Fitting an antibody to a bacterial anti-sigma factor antagonist

The surface this antibody covers on its target, a bacterial anti-sigma factor antagonist, takes in one face of a helix, the loop after it, neighbouring strands and a little of a second helix. It mixes nonpolar side chains with charged ones.

Target sequence: MSLSIHIDPLEDHWVLKLDGGLDYSECASFRMTVDRVLRDAPPSTIIDLTGVDYLDSSGLGLLLSLSKEYGATGGRLVLVTNEVVDNILELTRLSSIFSTAPGVEEARQMLADTARL

Starting antibody variable domains: VH: EVKLLESGPGLVQPSQTLSLTCTVSGFSLTSYSVSWVRQPPGKGLEWIAAINPVGRKYYNSALKSRLSINRDTSKSQVFLKMNSLQTEDTAIYFCTRGSNPNNFDYWGPGTMVTVSS VL: DIQMTQSPPSLSASLGDKVTITCQASQDIIKFLAWYQQKPGKAPRQLIRYADRLDLGTPSRFSGSGSGRDFSFSISNVASEDIASYYCLQDFSDYTFGAGTKLEIK

Predicted starting complex, target first:
Amino acid sequence: MSLSIHIDPLEDHWVLKLDGGLDYSECASFRMTVDRVLRDAPPSTIIDLTGVDYLDSSGLGLLLSLSKEYGATGGRLVLVTNEVVDNILELTRLSSIFSTAPGVEEARQMLADTARL
Amino acid sequence: EVKLLESGPGLVQPSQTLSLTCTVSGFSLTSYSVSWVRQPPGKGLEWIAAINPVGRKYYNSALKSRLSINRDTSKSQVFLKMNSLQTEDTAIYFCTRGSNPNNFDYWGPGTMVTVSS
Amino acid sequence: DIQMTQSPPSLSASLGDKVTITCQASQDIIKFLAWYQQKPGKAPRQLIRYADRLDLGTPSRFSGSGSGRDFSFSISNVASEDIASYYCLQDFSDYTFGAGTKLEIK
């Protein structure tokens, strides 16, 4: 129905926490937020979707678009998921496209491990 | 030590093109954004243009048709051109660094540009 | 385009006062708002970023708060060195400065 976005911009990464539904009507607002993140071009971004209870094809398309854009800029994108989001990624065969984590701290560890490579 | 230094022509005539150079040191243009901000005498601050770490360009929409921002990363220089100068373009022109989260944390001393017949 | 309404345009205070300056955005900018101090003849200095995060070297008597559309900046225990103009900046979509607030000491 509605979407709220909380942002925590840190030096090495940004954390975006979404709560609510990510559908066609909310994608414009979320796109504006992501455009703002990409203007800084941080090394990585974590999108916390644990509060997302609805995700349709518009929302999925936006996440795919963001994944491509982050890859093109050399940045990294990690999704923190819940069961709803995990099931949607599995059903649409997108599980291998996204880096996912069960929590924000796990996502940070993934980014720290890769930075050492 | 982070430094930014503006250089420009000082006095220009209406209808001419303004060319400004910002020379930076102590940081890489591929790691931080650089913006131009101007201030007419006795008035407030106005953002003009920015170039981000990956070379994407952003312009104040009211001025966009007259602006061009470019950089040379190997020389640590950012360039601003403004066409069709008018007396209202008389201002101190600052270059400033954007940090993550993208705010203007270091400023040059500014260069005065006077547009007069 | 995002418009910023900064109030008041000027402010007169006694030493030791607490003063508050406000900025209102025309749309939700989350917490993408910064506060700047500019002394006459000098470049602006960033004091606060992301609405309420003090930059390194900003005295603790400065504070910021707010989110969404309504933001406040306060100076507790105003000192003579605080005579300056103060500007907010939204940095959510492009960059828009408020019109500024000139602080004078009585």

The prefixes H: and L: mark the antibody's heavy and light chains, and residues without a prefix belong to the target. Numbering runs sequentially along each chain, without an antibody numbering scheme. Every structure and every shift in binding here is a computed prediction, unconfirmed by experiment. Each trial is compared with the template, the best design up to that point.

1. Problem: H:Ser99 only grazes Asp40, while L:Phe32 rests against Ile7, Trp14 and Arg36. What do H:S99W and L:F32H do together? Solution: The variant is expected to be a much weaker binder. No reliable complex emerges, so there are no new contacts to inspect. Histidine may suit that largely nonpolar patch poorly, or tryptophan may crowd the interface.

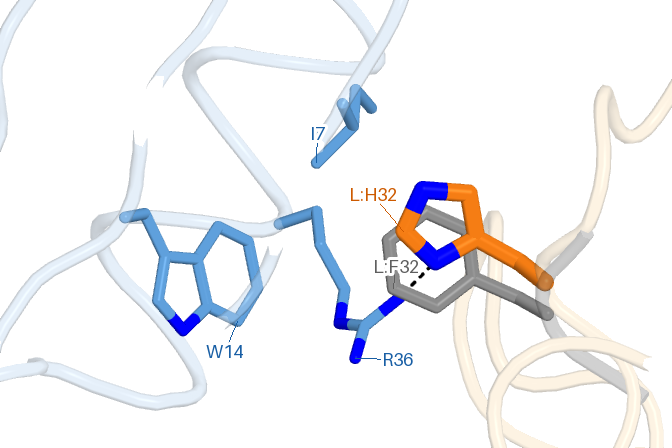
L:F32H beside Ile7, Trp14 and Arg36, with the old side chain gray, the new one orange and the target's residues blue. Each close-up shows one of several predicted models, with close polar atoms joined by dashes; the description keeps to bonds found in a majority of the models.

2. Problem: H:Arg56 forms a salt bridge with Glu69. L:Asp91 forms one with Arg36, and its backbone hydrogen-bonds to Arg36 and Arg39. How do H:R56F and L:D91V fare? Solution: A much weaker binder is expected, and its position on the target is uncertain. Each substitution removes one half of a charge pair, so either could be responsible.

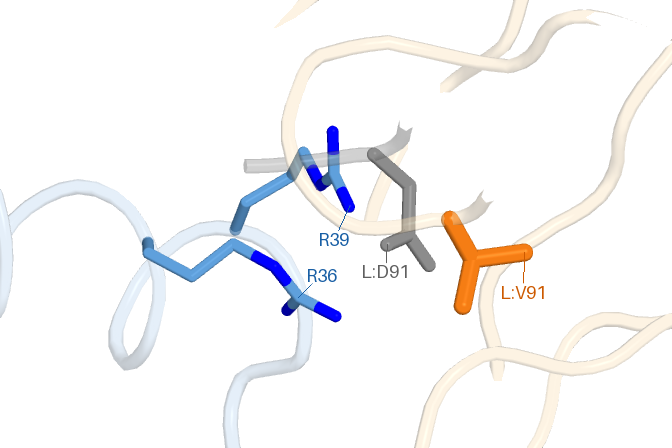
L:D91V with Arg36 and Arg39.

3. Problem: H:Tyr58 lies against Arg39. What happens with H:Y58H alone? Solution: Predicted binding is about the same, and the template stays. The smaller ring makes only glancing contact with Arg39, which suggests that close packing here contributes little.

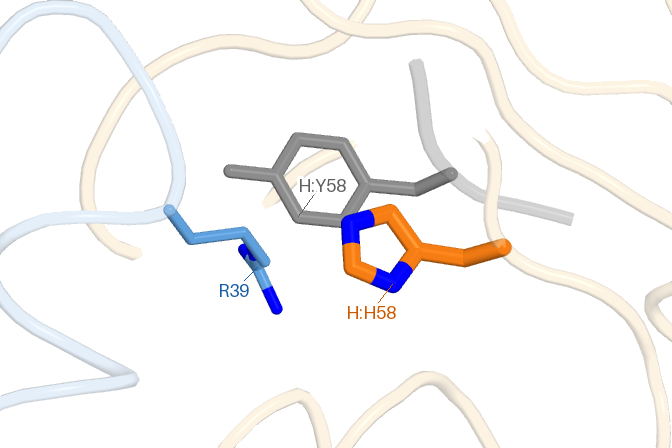
H:Y58H next to Arg39.

4. Problem: L:Ile30 touches Ile7, and L:Phe92 covers Met32 and Arg36. What follows from L:I30L with L:F92L? Solution: This design is expected to be neither a stronger nor a weaker binder, and it is not kept. Both leucines reach the same partners as their predecessors, so the nonpolar contact appears to be preserved.

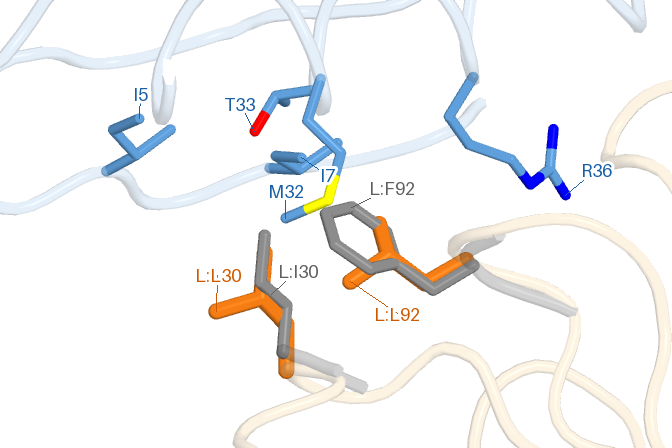
L:I30L and L:F92L among Ile5, Ile7, Met32, Thr33 and Arg36.

5. Problem: H:Ser99 brushes Asp40, and L:Phe92 sits on Met32 and Arg36. How does the antibody respond to H:S99H and L:F92D? Solution: It is expected to be a weaker binder. H:His99 meets Pro43 and L:Asp92 makes a salt bridge with Arg36, but L:Asp91 loses both its salt bridge and its backbone hydrogen bond to that arginine. The new acid may simply compete with the old one while giving up the contact with Met32, though the histidine could also contribute.

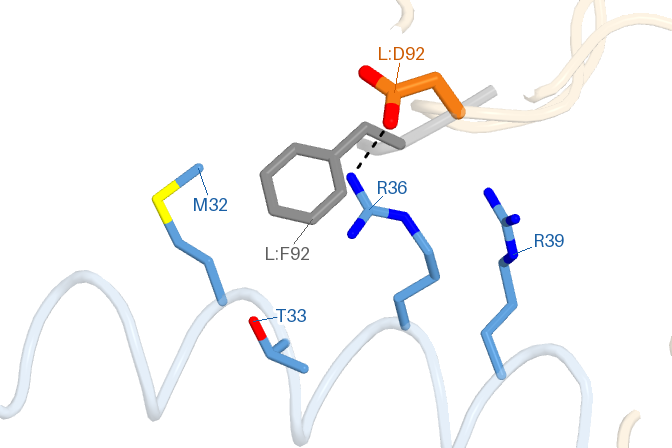
L:F92D near Met32, Thr33, Arg36 and Arg39.

6. Problem: L:Ile30 leans on Ile7 in a target strand. What does L:I30F change? Solution: The result is expected to be a stronger binder, and it becomes the template. The ring keeps the contact with Ile7, and nearby L:Phe32 now also reaches Pro9. With only one substitution, the gain belongs to phenylalanine, whose broad face probably fits this nonpolar surface more fully.

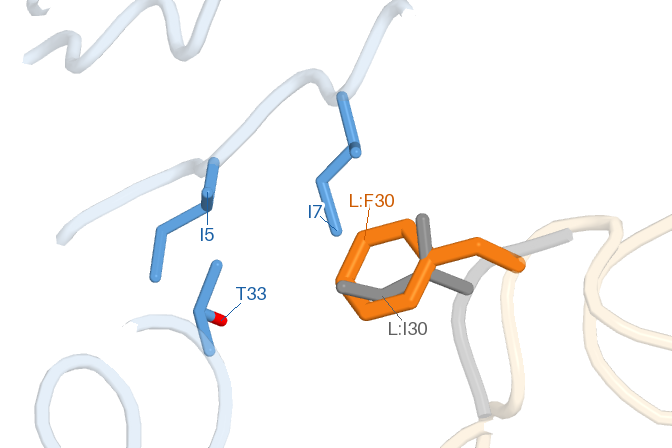
L:I30F with Ile5, Ile7 and Thr33.

7. Problem: L:Asp91 bonds to Arg36 and Arg39, while L:Phe92 now spans Met32, Thr33 and Arg36. What comes of L:D91R and L:F92I? Solution: The prediction is a much weaker binder with no dependable docking position. Putting a positive charge beside two target arginines is the likeliest cause, although the isoleucine's share is unknown.

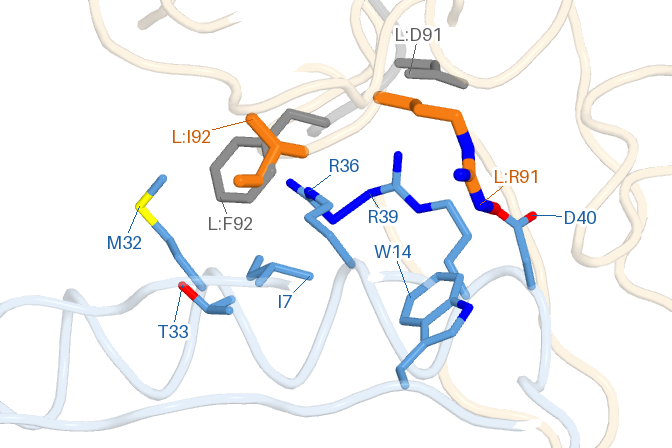
L:D91R and L:F92I amid target residues including Met32, Thr33, Arg36 and Arg39.

8. Problem: H:Arg56 pairs with Glu69, and L:Phe92 lies along Met32, Thr33 and Arg36. Where do H:R56I and L:F92H lead? Solution: They are expected to give a weaker binder. H:Ile56 finds no lasting partner, and L:His92 merely skims the helix. H:Asn52 also loses a hydrogen bond to the Leu38 backbone, and L:Phe32 leaves Pro9. The missing salt bridge and the looser packing are both plausible costs.

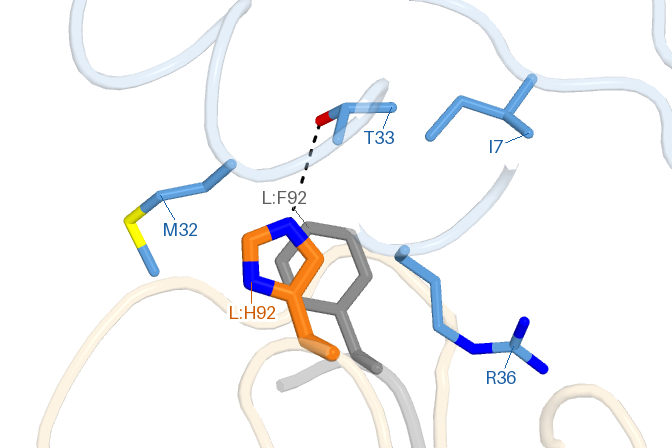
L:F92H with Ile7, Met32, Thr33 and Arg36.

9. Problem: H:Asn102 rests against Asp40, whereas L:Ile29 has no consistent contact with the target. What is the effect of H:N102D plus L:I29V? Solution: A stronger binder is expected, and both substitutions enter the template. H:Asp102 forms a salt bridge with Arg39, and its backbone hydrogen-bonds to Asp40. These gains may outweigh the repulsion from sitting close to that acidic residue. L:Val29 stays off the target, but an indirect effect cannot be excluded.

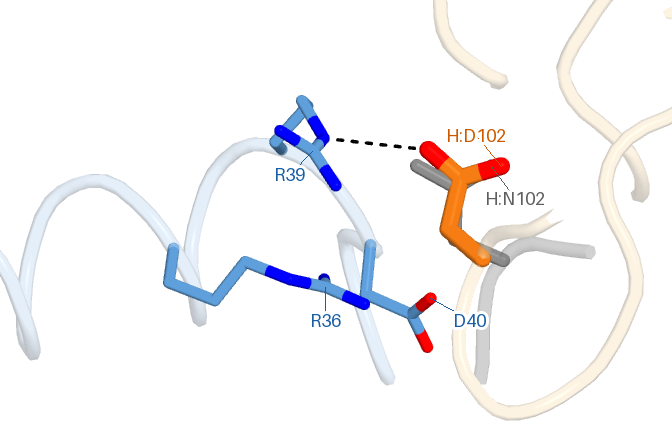
H:N102D beside Arg36, Arg39 and Asp40.

10. Problem: H:Pro53 touches Ala41 in the loop after the helix, and H:Asn103 has no regular target partner. How do H:P53K and H:N103G play out? Solution: This pair is expected to make a stronger binder and is carried forward. H:Lys53 keeps the Ala41 contact and hydrogen-bonds to the Asp40 backbone, while H:Gly103 remains out of contact. The H:Pro101 backbone gains a hydrogen bond to Arg36, and L:Asp91 adds a salt bridge with Arg39. Meanwhile, H:Asp102 loses its bonds to Arg39 and Asp40, and H:Asn100 loses one to the Leu10 backbone. The lysine's new bond may help, or glycine may let its loop settle differently.

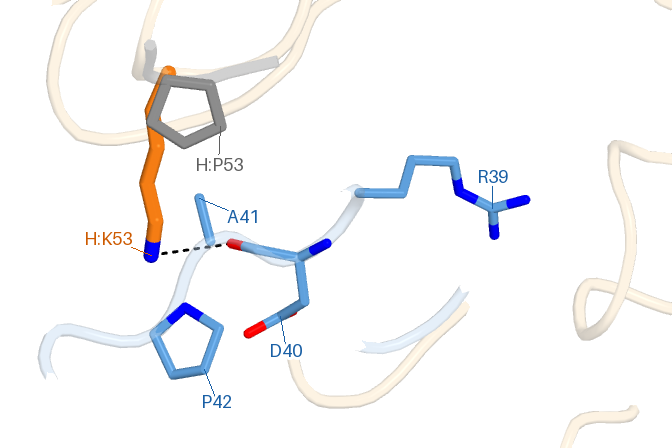
H:P53K with Arg39, Asp40, Ala41 and Pro42.

11. Problem: L:Phe92 covers Met32, Thr33 and Arg36, and L:Tyr95 both lies against Arg39 and hydrogen-bonds to it. What about L:F92L with L:Y95H? Solution: The design is expected to be a weaker binder. L:His95 retains both kinds of contact, but the L:Asp94 backbone loses its hydrogen bond to Arg39. L:Leu92 no longer reaches Thr33, which L:Phe30 now touches. Leucine was tolerated in trial 4, so suspicion falls on the histidine, although the template has changed since then.

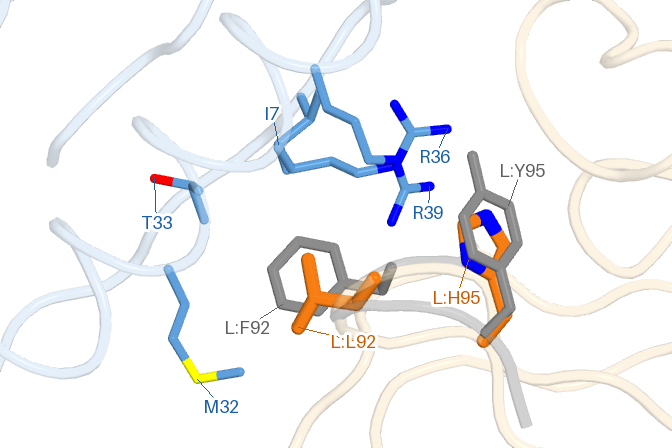
L:F92L and L:Y95H with Ile7, Met32, Thr33, Arg36 and Arg39.

12. Problem: L:Val29 has no stable target contact, and L:Phe30 now reaches both Ile5 and Ile7. What happens when L:V29I and L:F30I restore the starting residues? Solution: A weaker binder is expected. L:Ile29 stays off the target, and L:Ile30 touches Ile7 but not Ile5. H:Pro101 picks up a contact with Trp14. Read alongside trial 6, the result suggests that the ring's wider coverage of the strand matters.

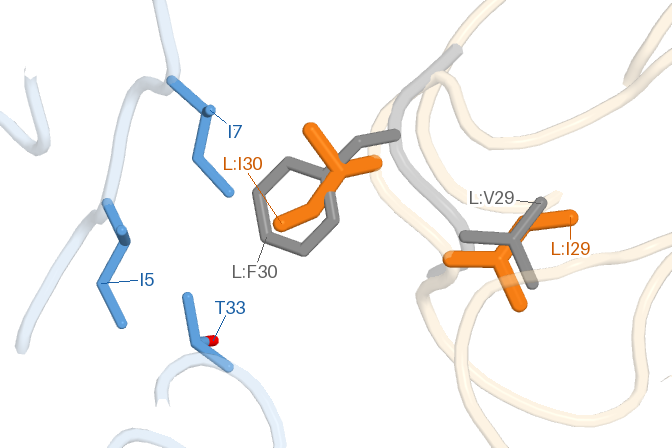
L:V29I and L:F30I near Ile5, Ile7 and Thr33.

13. Problem: H:Tyr58 flanks Arg39, and H:Asn100 makes only light contact with Asp40. How do H:Y58R and H:N100D compare with the template? Solution: The variant is expected to be a weaker binder. Neither new residue holds on to the target, and the hydrogen bonds from H:Asn52 to the Leu38 backbone and from the L:Asp94 backbone to Arg39 disappear. Each substitution introduces a charge near one of the same sign, so repulsion could act at either site.

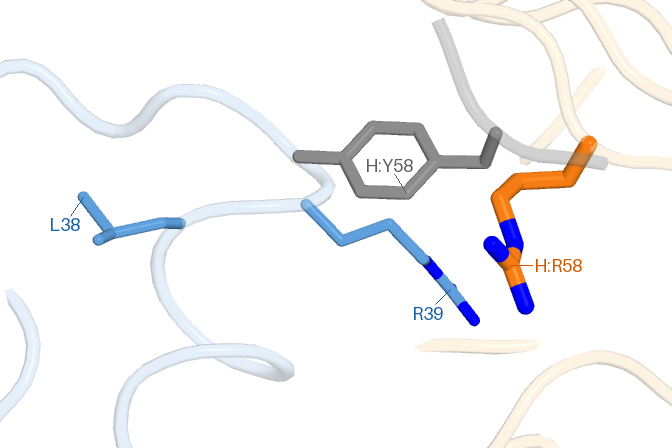
H:Y58R beside Leu38 and Arg39.

14. Problem: L:Asp91 now has salt bridges and backbone hydrogen bonds to both Arg36 and Arg39, and L:Tyr95 also holds Arg39. What results from L:D91Y and L:Y95Q? Solution: A much weaker binder is expected, with no trustworthy arrangement of the complex. Removing the acid and a neighbouring ring together probably leaves the arginines with too little support.

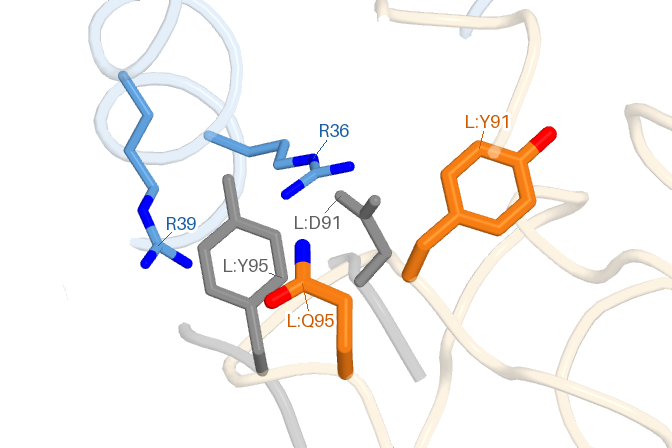
L:D91Y and L:Y95Q with Arg36 and Arg39.

15. Problem: L:Asp91 engages both arginines through its charge and its backbone. What does L:D91F do by itself? Solution: It is expected to yield a weaker binder. L:Phe91 keeps only the backbone hydrogen bond to Arg36. The hydrogen bonds from H:Pro101 to Arg36 and from L:Tyr95 to Arg39 also go, while H:Asn100 gains contacts with Trp14 and Asp40. This lone substitution is the clearest sign that the aspartate matters, probably because its charge organizes the bonds around both arginines.

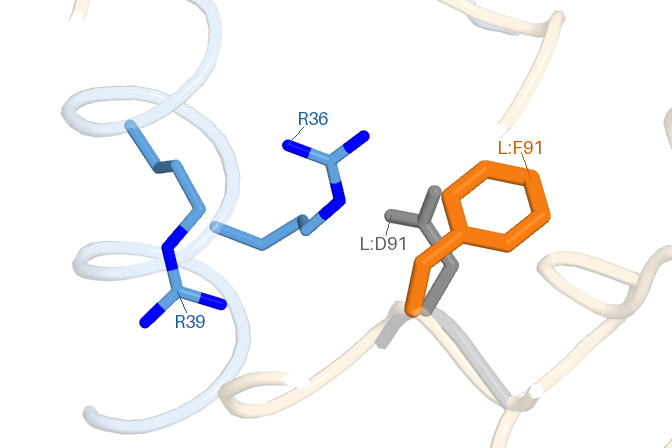
L:D91F next to Arg36 and Arg39.

16. Problem: H:Asn52 hydrogen-bonds to the backbone of Leu38 and Arg39, and H:Tyr58 lies against Arg39. What do H:N52D and H:Y58E bring? Solution: The outcome is expected to be a much weaker binder. H:Glu58 touches Arg39 and forms a salt bridge with it, and H:Arg56 gains a hydrogen bond to the Leu38 backbone. However, H:Asp52 only brushes Arg39, and H:Val54 leaves Ala41. Asparagine can donate hydrogen bonds to backbone carbonyls and charged aspartate cannot, which may explain the loss, though the glutamate could share the blame.

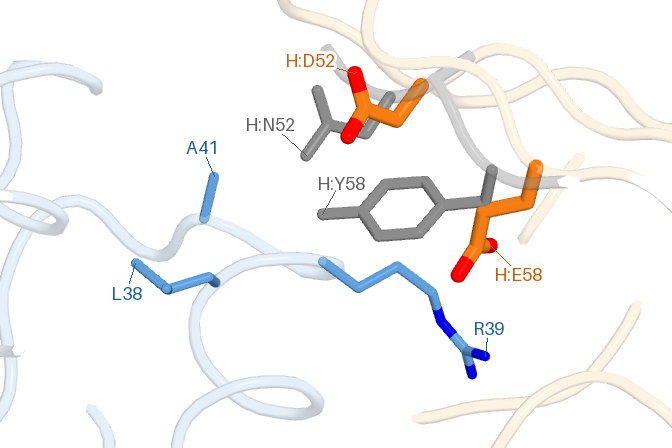
H:N52D and H:Y58E with Leu38, Arg39 and Ala41.

The best design overall is the template from trial 10, carrying H:P53K, H:N102D, H:N103G, L:I29V and L:I30F. It is expected to be a much stronger binder than the starting antibody, and its interface is modelled with confidence.

Final sequences: VH: EVKLLESGPGLVQPSQTLSLTCTVSGFSLTSYSVSWVRQPPGKGLEWIAAINKVGRKYYNSALKSRLSINRDTSKSQVFLKMNSLQTEDTAIYFCTRGSNPDGFDYWGPGTMVTVSS VL: DIQMTQSPPSLSASLGDKVTITCQASQDVFKFLAWYQQKPGKAPRQLIRYADRLDLGTPSRFSGSGSGRDFSFSISNVASEDIASYYCLQDFSDYTFGAGTKLEIK

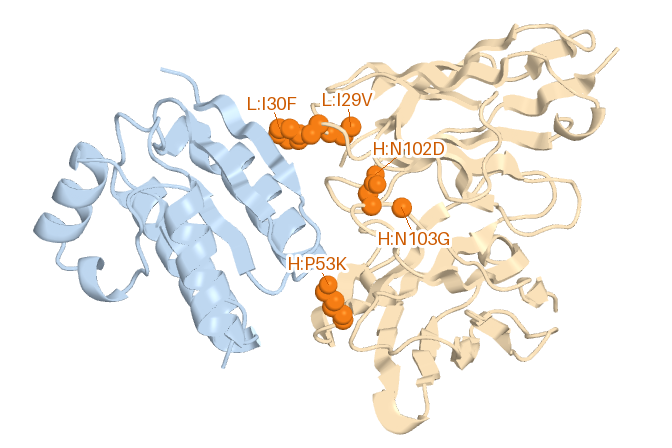
The whole final complex, with the target pale blue, the antibody pale orange and the side chains that differ from the start as orange spheres.

So what does this target want? At Arg36 and Arg39, the predictions favor a well-placed acid, L:Asp91, supported by L:Tyr95 and the backbones of L:Asp94 and H:Pro101. On the strands they favor aromatic rings: L:Phe30 over Ile5 and Ile7, L:Phe32 over Ile7, Pro9, Trp14 and Arg36, and L:Tyr50 beside Pro9. Met32 and Thr33 suit a nonpolar partner such as L:Phe92.

Around the end of the helix, the favored design offers hydrogen-bond donors to the target's backbone through H:Asn52 and H:Lys53, touches Ala41 with H:Lys53 and H:Val54, and pairs H:Arg56 with Glu69. H:Tyr58 can give way to histidine, but both charged replacements appear in designs predicted to be weaker.

The predictions argue against replacing L:Asp91, bringing positive charge near the arginines, or making L:Phe92 polar. They also caution against adding acids at the expense of existing contacts, since a new salt bridge can accompany a weaker design. Only the preferences for L:Phe30 and L:Asp91 and the tolerance at H:Tyr58 rest on single substitutions; the rest is inferred from paired substitutions and modelled contacts.